Mutating a minibinder against a bacterial rhodanese domain

An asparagine in a target loop, its backbone open to hydrogen bonding, marked a largely polar site on a bacterial rhodanese domain-containing protein. The binder was a helical miniprotein of 82 residues. All structures and binding effects described here were inferred by computation, not observed.

Target: MQSVSRNQTRQMMDEKNDLVVIEALSEESFNDFHLPNAVNVPLNDDFAEEIQQTIPDKETPVLVYCMDAECHASEKAGQKMEELGYANVFDYEAGKMDWKEAGLPISS

Starting binder: DLLLKIFEEILDEKGVPEENKKIILDIGKKVKDKPPDKRYKFIEKEYKKYGGSKKEHVNFFMVNYNQALNRKKNLERKAAQQ

Predicted structure:
Amino acid sequence: MQSVSRNQTRQMMDEKNDLVVIEALSEESFNDFHLPNAVNVPLNDDFAEEIQQTIPDKETPVLVYCMDAECHASEKAGQKMEELGYANVFDYEAGKMDWKEAGLPISS
Amino acid sequence: DLLLKIFEEILDEKGVPEENKKIILDIGKKVKDKPPDKRYKFIEKEYKKYGGSKKEHVNFFMVNYNQALNRKKNLERKAAQQ
Repeated sequence: MQSVSRNQTRQMMDEKNDLVVIEALSEESFNDFHLPNAVNVPLNDDFAEEIQQTIPDKETPVLVYCMDAECHASEKAGQKMEELGYANVFDYEAGKMDWKEAGLPISS
Repeated sequence: DLLLKIFEEILDEKGVPEENKKIILDIGKKVKDKPPDKRYKFIEKEYKKYGGSKKEHVNFFMVNYNQALNRKKNLERKAAQQ
């Protein structure tokens, strides 16, 4: 699993055809705001089942993020995805607060 | 429509059953004219017409639709550079 910066995240979102962006937080947090085109798969007991139904192809490049640098949900989600056989997992550790504070576009 | 053509190609690559593909493409035709910030809610509403929406169905739709958008954007970018 590879950690990525805000700028690397922007480049991946702009350049990778098949990139999937996953927010690993609650539905409430996702509905408040999220990165553009992100899909919500909360890190709970159903995560492994939901992520595999959401992304059946294990070769798909996946970027996972959560709230901020002190939130470890995206790291844990990424580790679970690697255990499930996902080959291309990226962790945006600085999270959506870093994205928002940088003035980048958000969705809700 | 290039977007819908790419979308169908992705669904075929993923092995989506024909009945499910028809539903997904029908929704895709309707959603392509929606602003990005309104797509998720619209797709949820459309899935309810087919017996209710599960989050996983909406998530699967969004993943494949976003991939189709990215492929179309990148094809157009490459064409503009030639």

The binder initially engaged the site through its fourth helix. Its Lys55 and Asn59 met the target strand around Asn40, its Phe60 and Val63 covered target Pro56 and Val20, and its Asn66, Gln67 and Asn70 hydrogen-bonded to the backbones of target Asn37, Asp18 and Asn17, respectively. Each step mutated the parent, meaning the best design up to then, and mutations carried forward only where stated.

The binder carrying proline 36 to glutamate and phenylalanine 42 to alanine, both in the third helix, was predicted to outperform the parent by far. Neither original residue had steadily touched the target, nor did Ala42. Glu36, however, lay against target Pro36 and Asn37 and hydrogen-bonded to the Asn37 backbone and to Ser107. A carboxylate accepts hydrogen bonds well, so this new anchor was a plausible cause, though the step did not separate the mutations. Both carried forward.

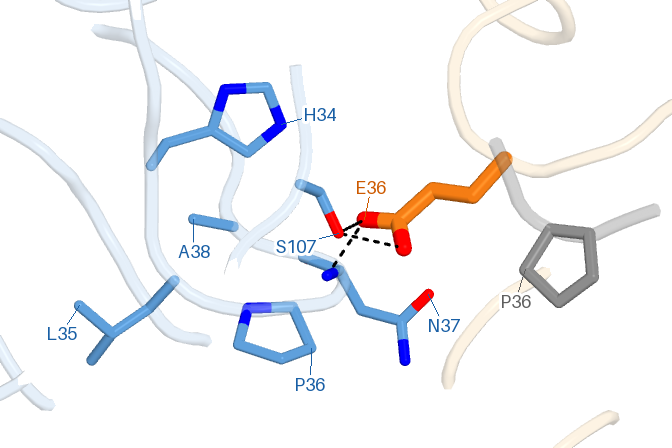
Proline 36 to glutamate near target Pro36, Asn37 and Ser107, with the old side chain gray, the new one orange and target residues blue. Only one of the repeated predictions is pictured each time, with dashes for its possible hydrogen bonds; the text counts only contacts that most of the models share.

Phenylalanine 60 to lysine with methionine 62 to tryptophan, in the fourth helix, yielded a binder expected to grip less firmly than the parent. Trp62 reached target Asn37 and Val39, where methionine had only grazed Val39. But Lys60 gave up the ring's contact with target Pro56, and binder Lys55 and Asn59 lost their hydrogen bonds to target Asn40. Those losses may have outweighed the additions.

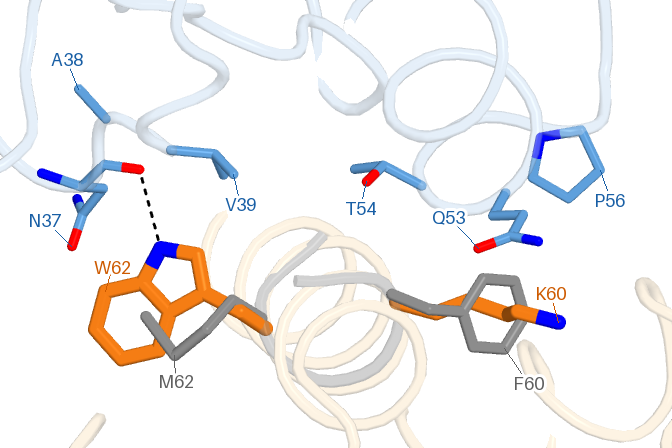
Phenylalanine 60 to lysine and methionine 62 to tryptophan near target Asn37, Val39 and Pro56.

For glutamate 36 to isoleucine with asparagine 59 to tyrosine, the predicted outcome against the parent was a large loss. The complex could not be modelled reliably, so the new contacts were unknown. Isoleucine cannot make glutamate's side-chain hydrogen bonds, and tyrosine may have been too bulky between target Val39 and Thr54.

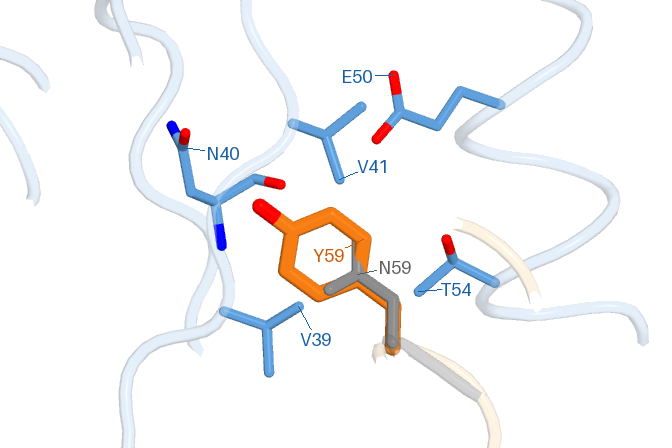
Asparagine 59 to tyrosine, laid onto the parent's pose, near target Val39, Asn40 and Thr54.

The binder carrying asparagine 59 to histidine alone was predicted to underperform the parent. Histidine kept the contacts with target Val39 and Thr54 and the hydrogen bond to Glu50, but missed the backbone of target Asn40. The small amide apparently suited that strand better than a ring did.

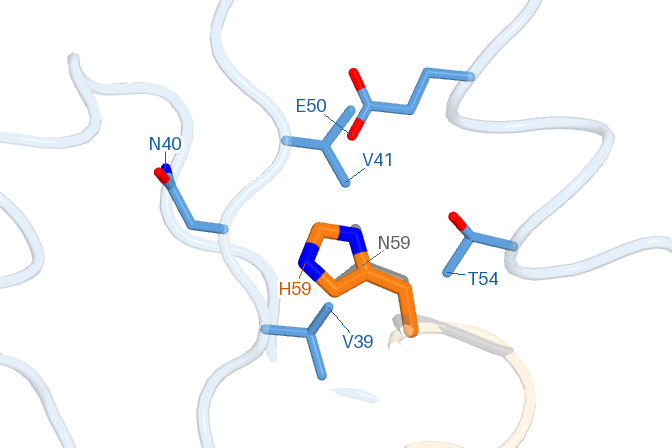
Asparagine 59 to histidine near target Val39, Asn40, Glu50 and Thr54.

Glutamate 36 to alanine with glutamine 67 to arginine produced a far weaker predicted grip than the parent's. Ala36 merely brushed target Ser107, and Arg67 lost glutamine's hydrogen bond to the target Asp18 backbone. Contacts with target Gln53, Thr54 and Pro56 also disappeared, suggesting that the binder shifted once these anchors were gone.

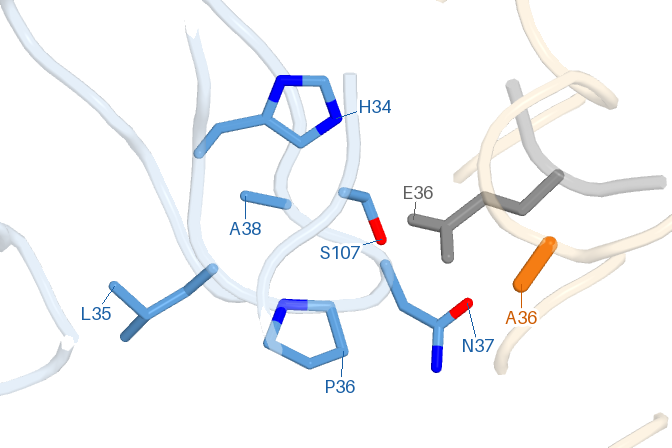
Glutamate 36 to alanine near target Pro36, Asn37 and Ser107.

The computed outcome for asparagine 59 to aspartate was a loss relative to the parent. Aspartate still fitted against target Val39 and Thr54, but it lacks the amide's hydrogen-bond donor. The bonds to the target's Asn40 backbone and Glu50 vanished, and a negative charge now sat near Glu50. Binder Lys55 picked up both partners, perhaps compensating in part.

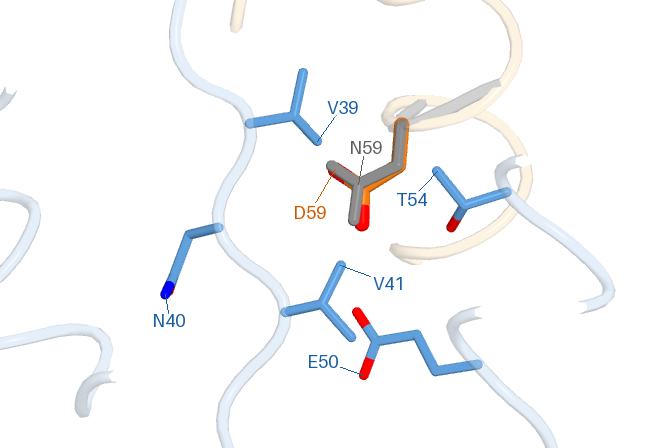
Asparagine 59 to aspartate near target Val39, Asn40, Glu50 and Thr54.

With glutamate 36 to glutamine and lysine 55 to asparagine, the binder was predicted to fall far behind the parent. Gln36 hydrogen-bonded to target Asn37, but no longer to its backbone or to Ser107. The shorter Asn55 lost lysine's bond to target Asn40 and hardly reached Glu50. Either change could have been costly.

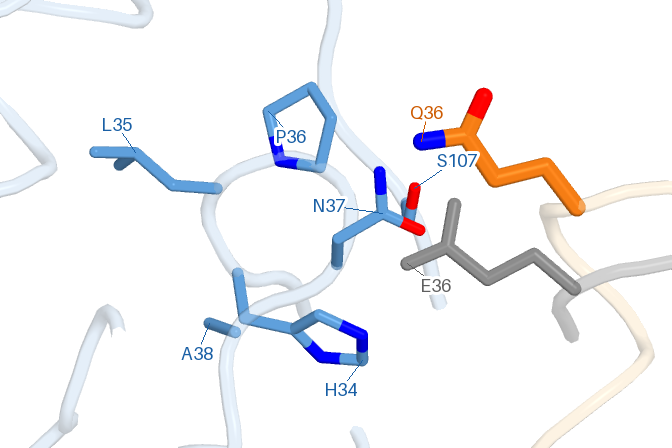
Glutamate 36 to glutamine near target Asn37 and Ser107.

Glutamate 36 to aspartate with arginine 71 to lysine gave a binder expected to hold much less firmly than the parent. Both preserved charge, and position 71 only skimmed target Asn17 before and after. Asp36, one carbon shorter than glutamate, lost the hydrogen bonds to target Asn37 and Ser107, making reach the likelier problem.

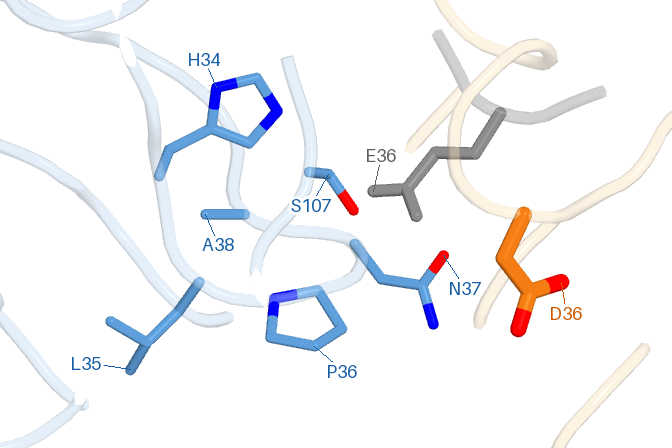
Glutamate 36 to aspartate near target Asn37 and Ser107.

For aspartate 37 to tryptophan with asparagine 70 to alanine, the modelled result was a large loss against the parent. Trp37 settled against target Ser107, whereas aspartate had just grazed Ser108. Ala70 still touched target Asn17 but could not hydrogen-bond to its backbone, and binder Gln67 lost its bond to target Asp18. Added bulk seemingly did not make up for loosening this loop.

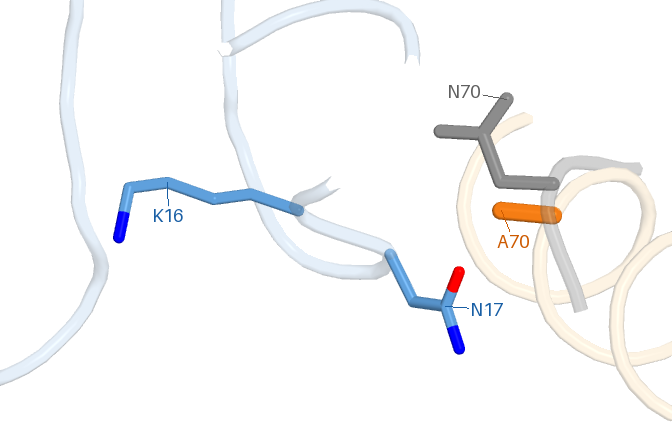
Asparagine 70 to alanine near target Lys16 and Asn17.

The binder carrying lysine 55 to glycine and asparagine 74 to lysine was predicted to do far worse than the parent. No dependable binding arrangement emerged. Glycine removed the side chain that had met target Asn40 and Glu50, and it also tends to destabilize helices. Asn74 had made only slight contact with target Asn17 in the parent.

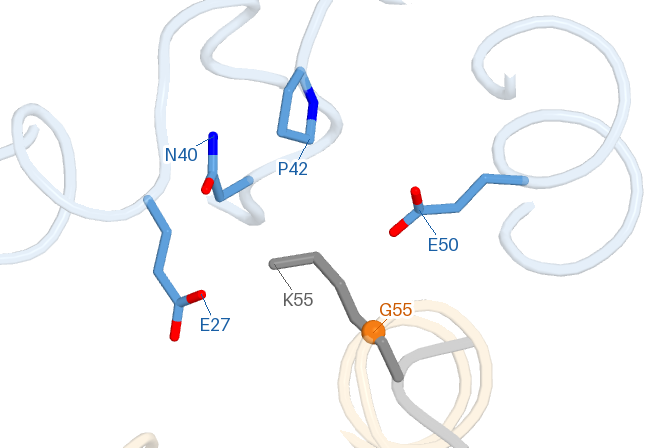
Lysine 55 to glycine near target Glu27, Asn40 and Glu50.

Asparagine 74 to lysine alone yielded a weaker predicted grip than the parent's. Lysine made fuller contact with target Asn17, so the contacts did not explain the decline. The milder loss did suggest that Gly55 had contributed to the previous result.

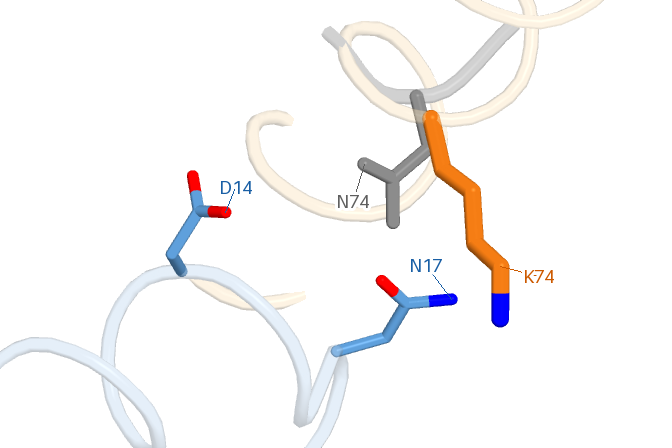
Asparagine 74 to lysine near target Asp14 and Asn17.

The predicted outcome for arginine 71 to phenylalanine with asparagine 74 to serine was a loss against the parent. Both positions stayed at the fringe of target Asn17. Binder Gln67, however, lost its hydrogen bond to the target Asp18 backbone, so the cost may have been indirect.

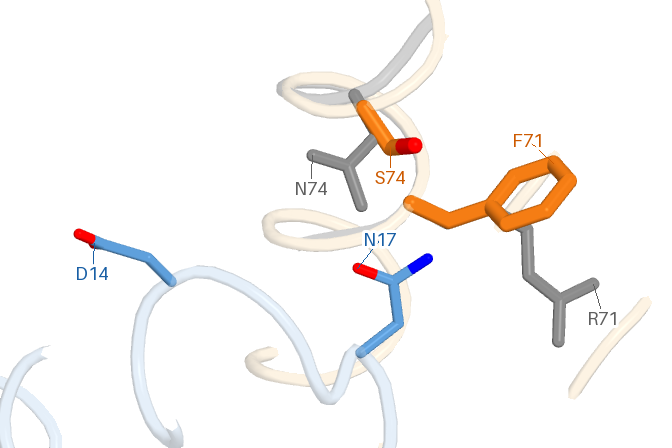
Arginine 71 to phenylalanine and asparagine 74 to serine near target Asp14 and Asn17.

The binder carrying phenylalanine 60 to methionine was computed to trail the parent. Methionine left target Pro56 for Gln53, and new hydrogen bonds elsewhere did not offset the change. Aromatic faces stack well against proline rings, which may explain why neither flexible replacement at position 60 kept that contact.

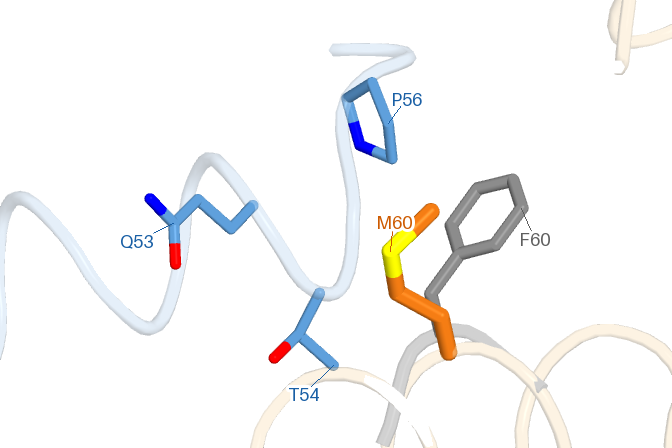
Phenylalanine 60 to methionine near target Gln53, Thr54 and Pro56.

Glutamine 67 to lysine with arginine 71 to leucine gave a binder expected to grip less firmly than the parent. Leu71 drew closer to target Asn17. Lys67 still touched target Asp18, but lost the backbone hydrogen bond and formed no salt bridge. As with arginine, a positive charge beside this acid did not reproduce the amide's interaction.

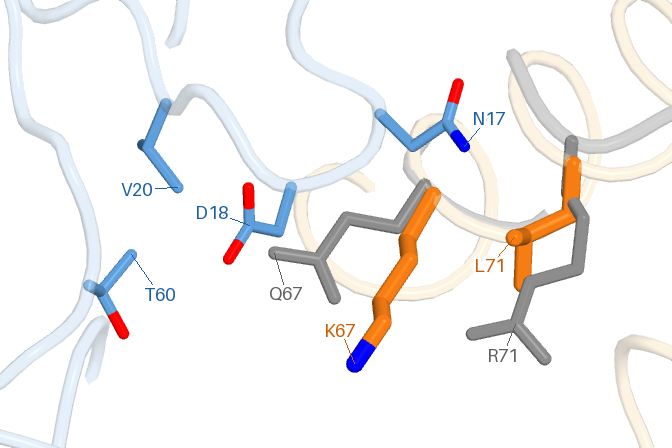
Glutamine 67 to lysine and arginine 71 to leucine near target Asn17 and Asp18.

For glutamate 36 to aspartate alone, the prediction was a large loss against the parent. Asp36 kept no lasting contact with the target. The charge was unchanged, so the carboxylate apparently needed glutamate's length to reach target Asn37 and Ser107.

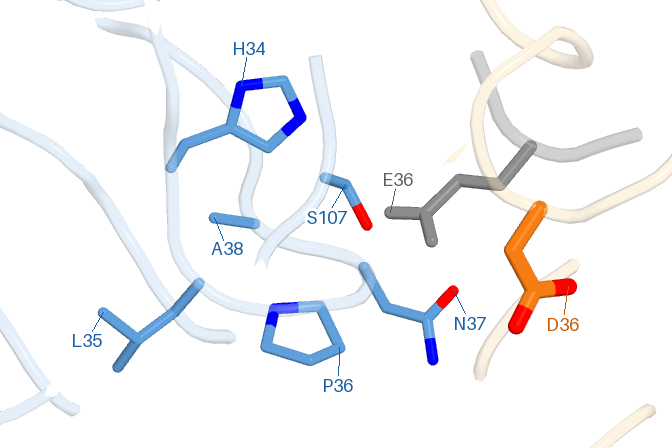
Glutamate 36 to aspartate near target Pro36, Asn37 and Ser107.

The binder carrying only glutamate 36 to glutamine was predicted to underperform the parent by far. Glutamine had the length, and hydrogen-bonded to target Asn37 and Ser107, but lost the Asn37 backbone bond and the close fit against target Pro36. Together with the aspartate result, this implied that the site favored both the reach and the carboxylate.

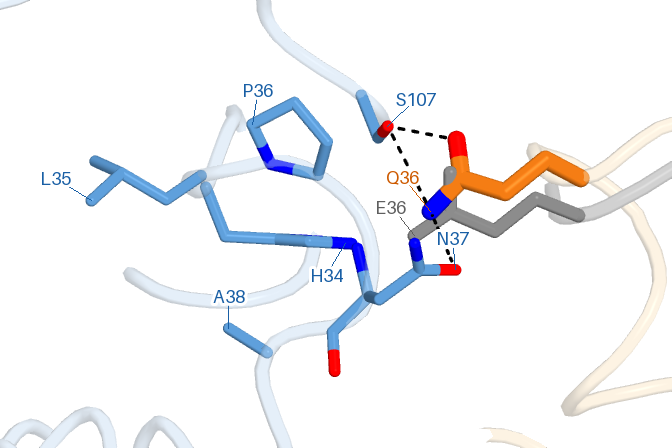
Glutamate 36 to glutamine near target Pro36, Asn37 and Ser107.

Glutamate 56 to valine, in the fourth helix, yielded a firmer predicted grip than the parent's. Glutamate had touched target Gln53 while sitting near the like-charged Glu49. Valine rested against target Glu50 and Gln53 without that repulsion, which probably explained the gain, even though binder Lys55 and Asn59 lost their contacts with Glu50. Val56 carried forward.

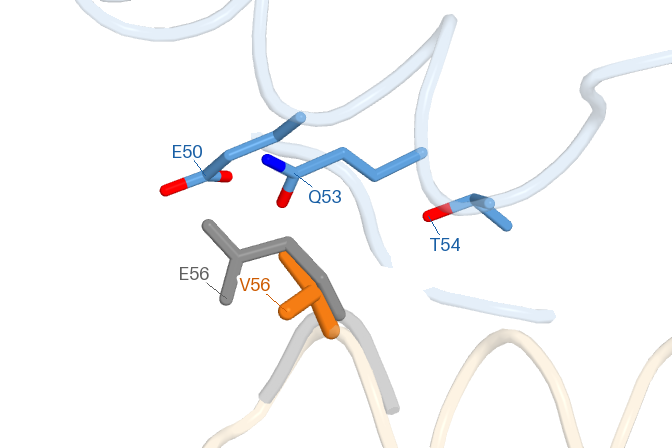
Glutamate 56 to valine near target Glu50, Gln53 and Thr54.

The computed outcome for valine 56 to serine with lysine 73 to arginine was a gain over the parent. Ser56, also uncharged, gave up contact with target Glu50 but hydrogen-bonded to Gln53. Where lysine had scarcely reached target Asp14, Arg73 bonded to the backbones of target Met13 and Asp14, a task suited to its several donors. Binder Arg77 gained a salt bridge with Asp14, while Lys55 lost its bond to target Asn40. Neither mutation could be credited alone, and both carried forward.

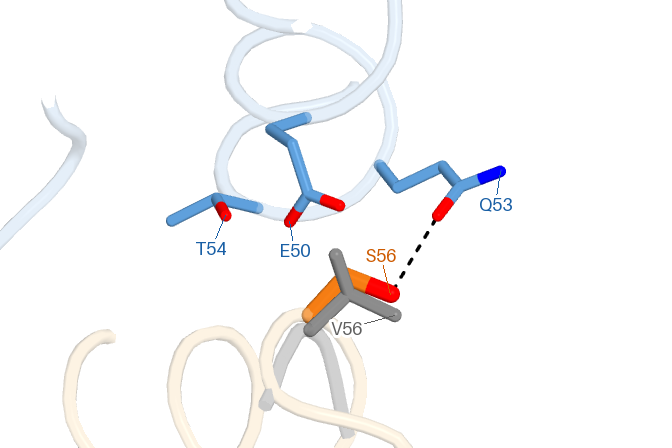
Valine 56 to serine near target Glu50, Gln53 and Thr54.

The binder carrying glycine 15 to lysine and asparagine 59 to aspartate was predicted to roughly match the parent. Position 15, in a loop, made no steady target contact either way. Asp59 again sat near target Glu50 and ceded the Asn40 backbone bond to binder Lys55. It may have cost less this time because Asn59 had already lost its Glu50 bond, though Lys15 could also have mattered. The parent stayed.

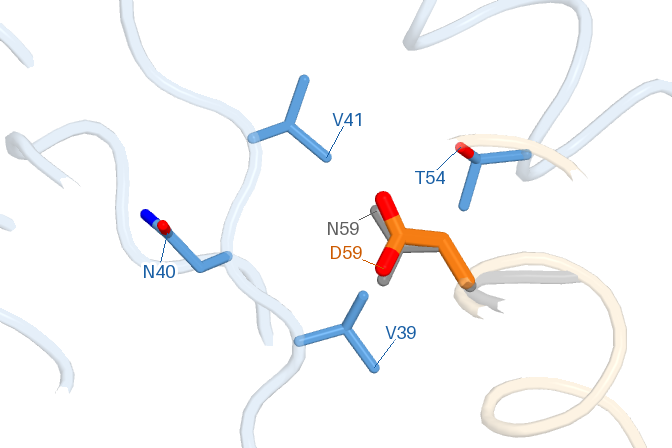
Asparagine 59 to aspartate near target Val39, Asn40 and Thr54.

The best design overall therefore carried Glu36, Ala42, Ser56 and Arg73. Its interface was modelled with confidence, and its predicted binding was far better than the starting binder's.

Final binder: DLLLKIFEEILDEKGVPEENKKIILDIGKKVKDKPEDKRYKAIEKEYKKYGGSKKSHVNFFMVNYNQALNRKRNLERKAAQQ

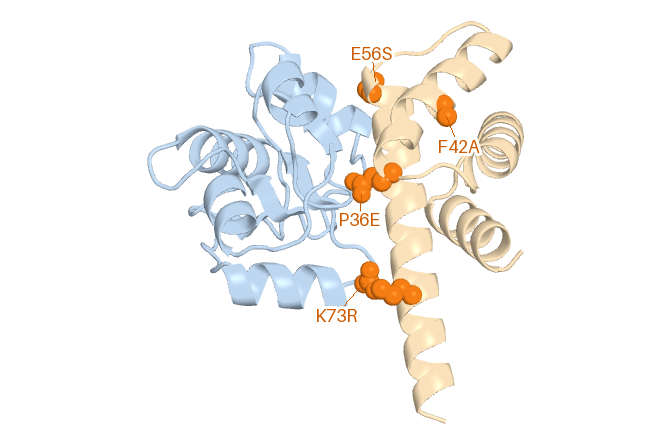
The final complex, with the target pale blue, the binder pale orange and side chains differing from the start as orange spheres.

The predictions favored, above all, glutamate at binder position 36, reaching the target's Asn37 backbone and Ser107. Shorter, neutral and nonpolar replacements all came with large losses. Along the fourth helix, they favored amides facing target backbone: Asn59 at Asn40, Gln67 at Asp18 and Asn70 at Asn17, though the last two were changed only in pairs. Binder Asn66 and Val63 held target Asn37 and Val20 but were never varied.

The predictions also favored an aromatic ring at binder position 60 against target Pro56, and a small uncharged residue at 56 beside target Gln53. Long basic side chains suited the flanks, where binder Lys55 finally paired with target Glu27, and binder Arg73 and Arg77 met target Asp14. They argued against an acid at binder position 56, rings at 59, shortening Lys55, and trading a backbone hydrogen bond for bulk or for a charge that merely looked complementary.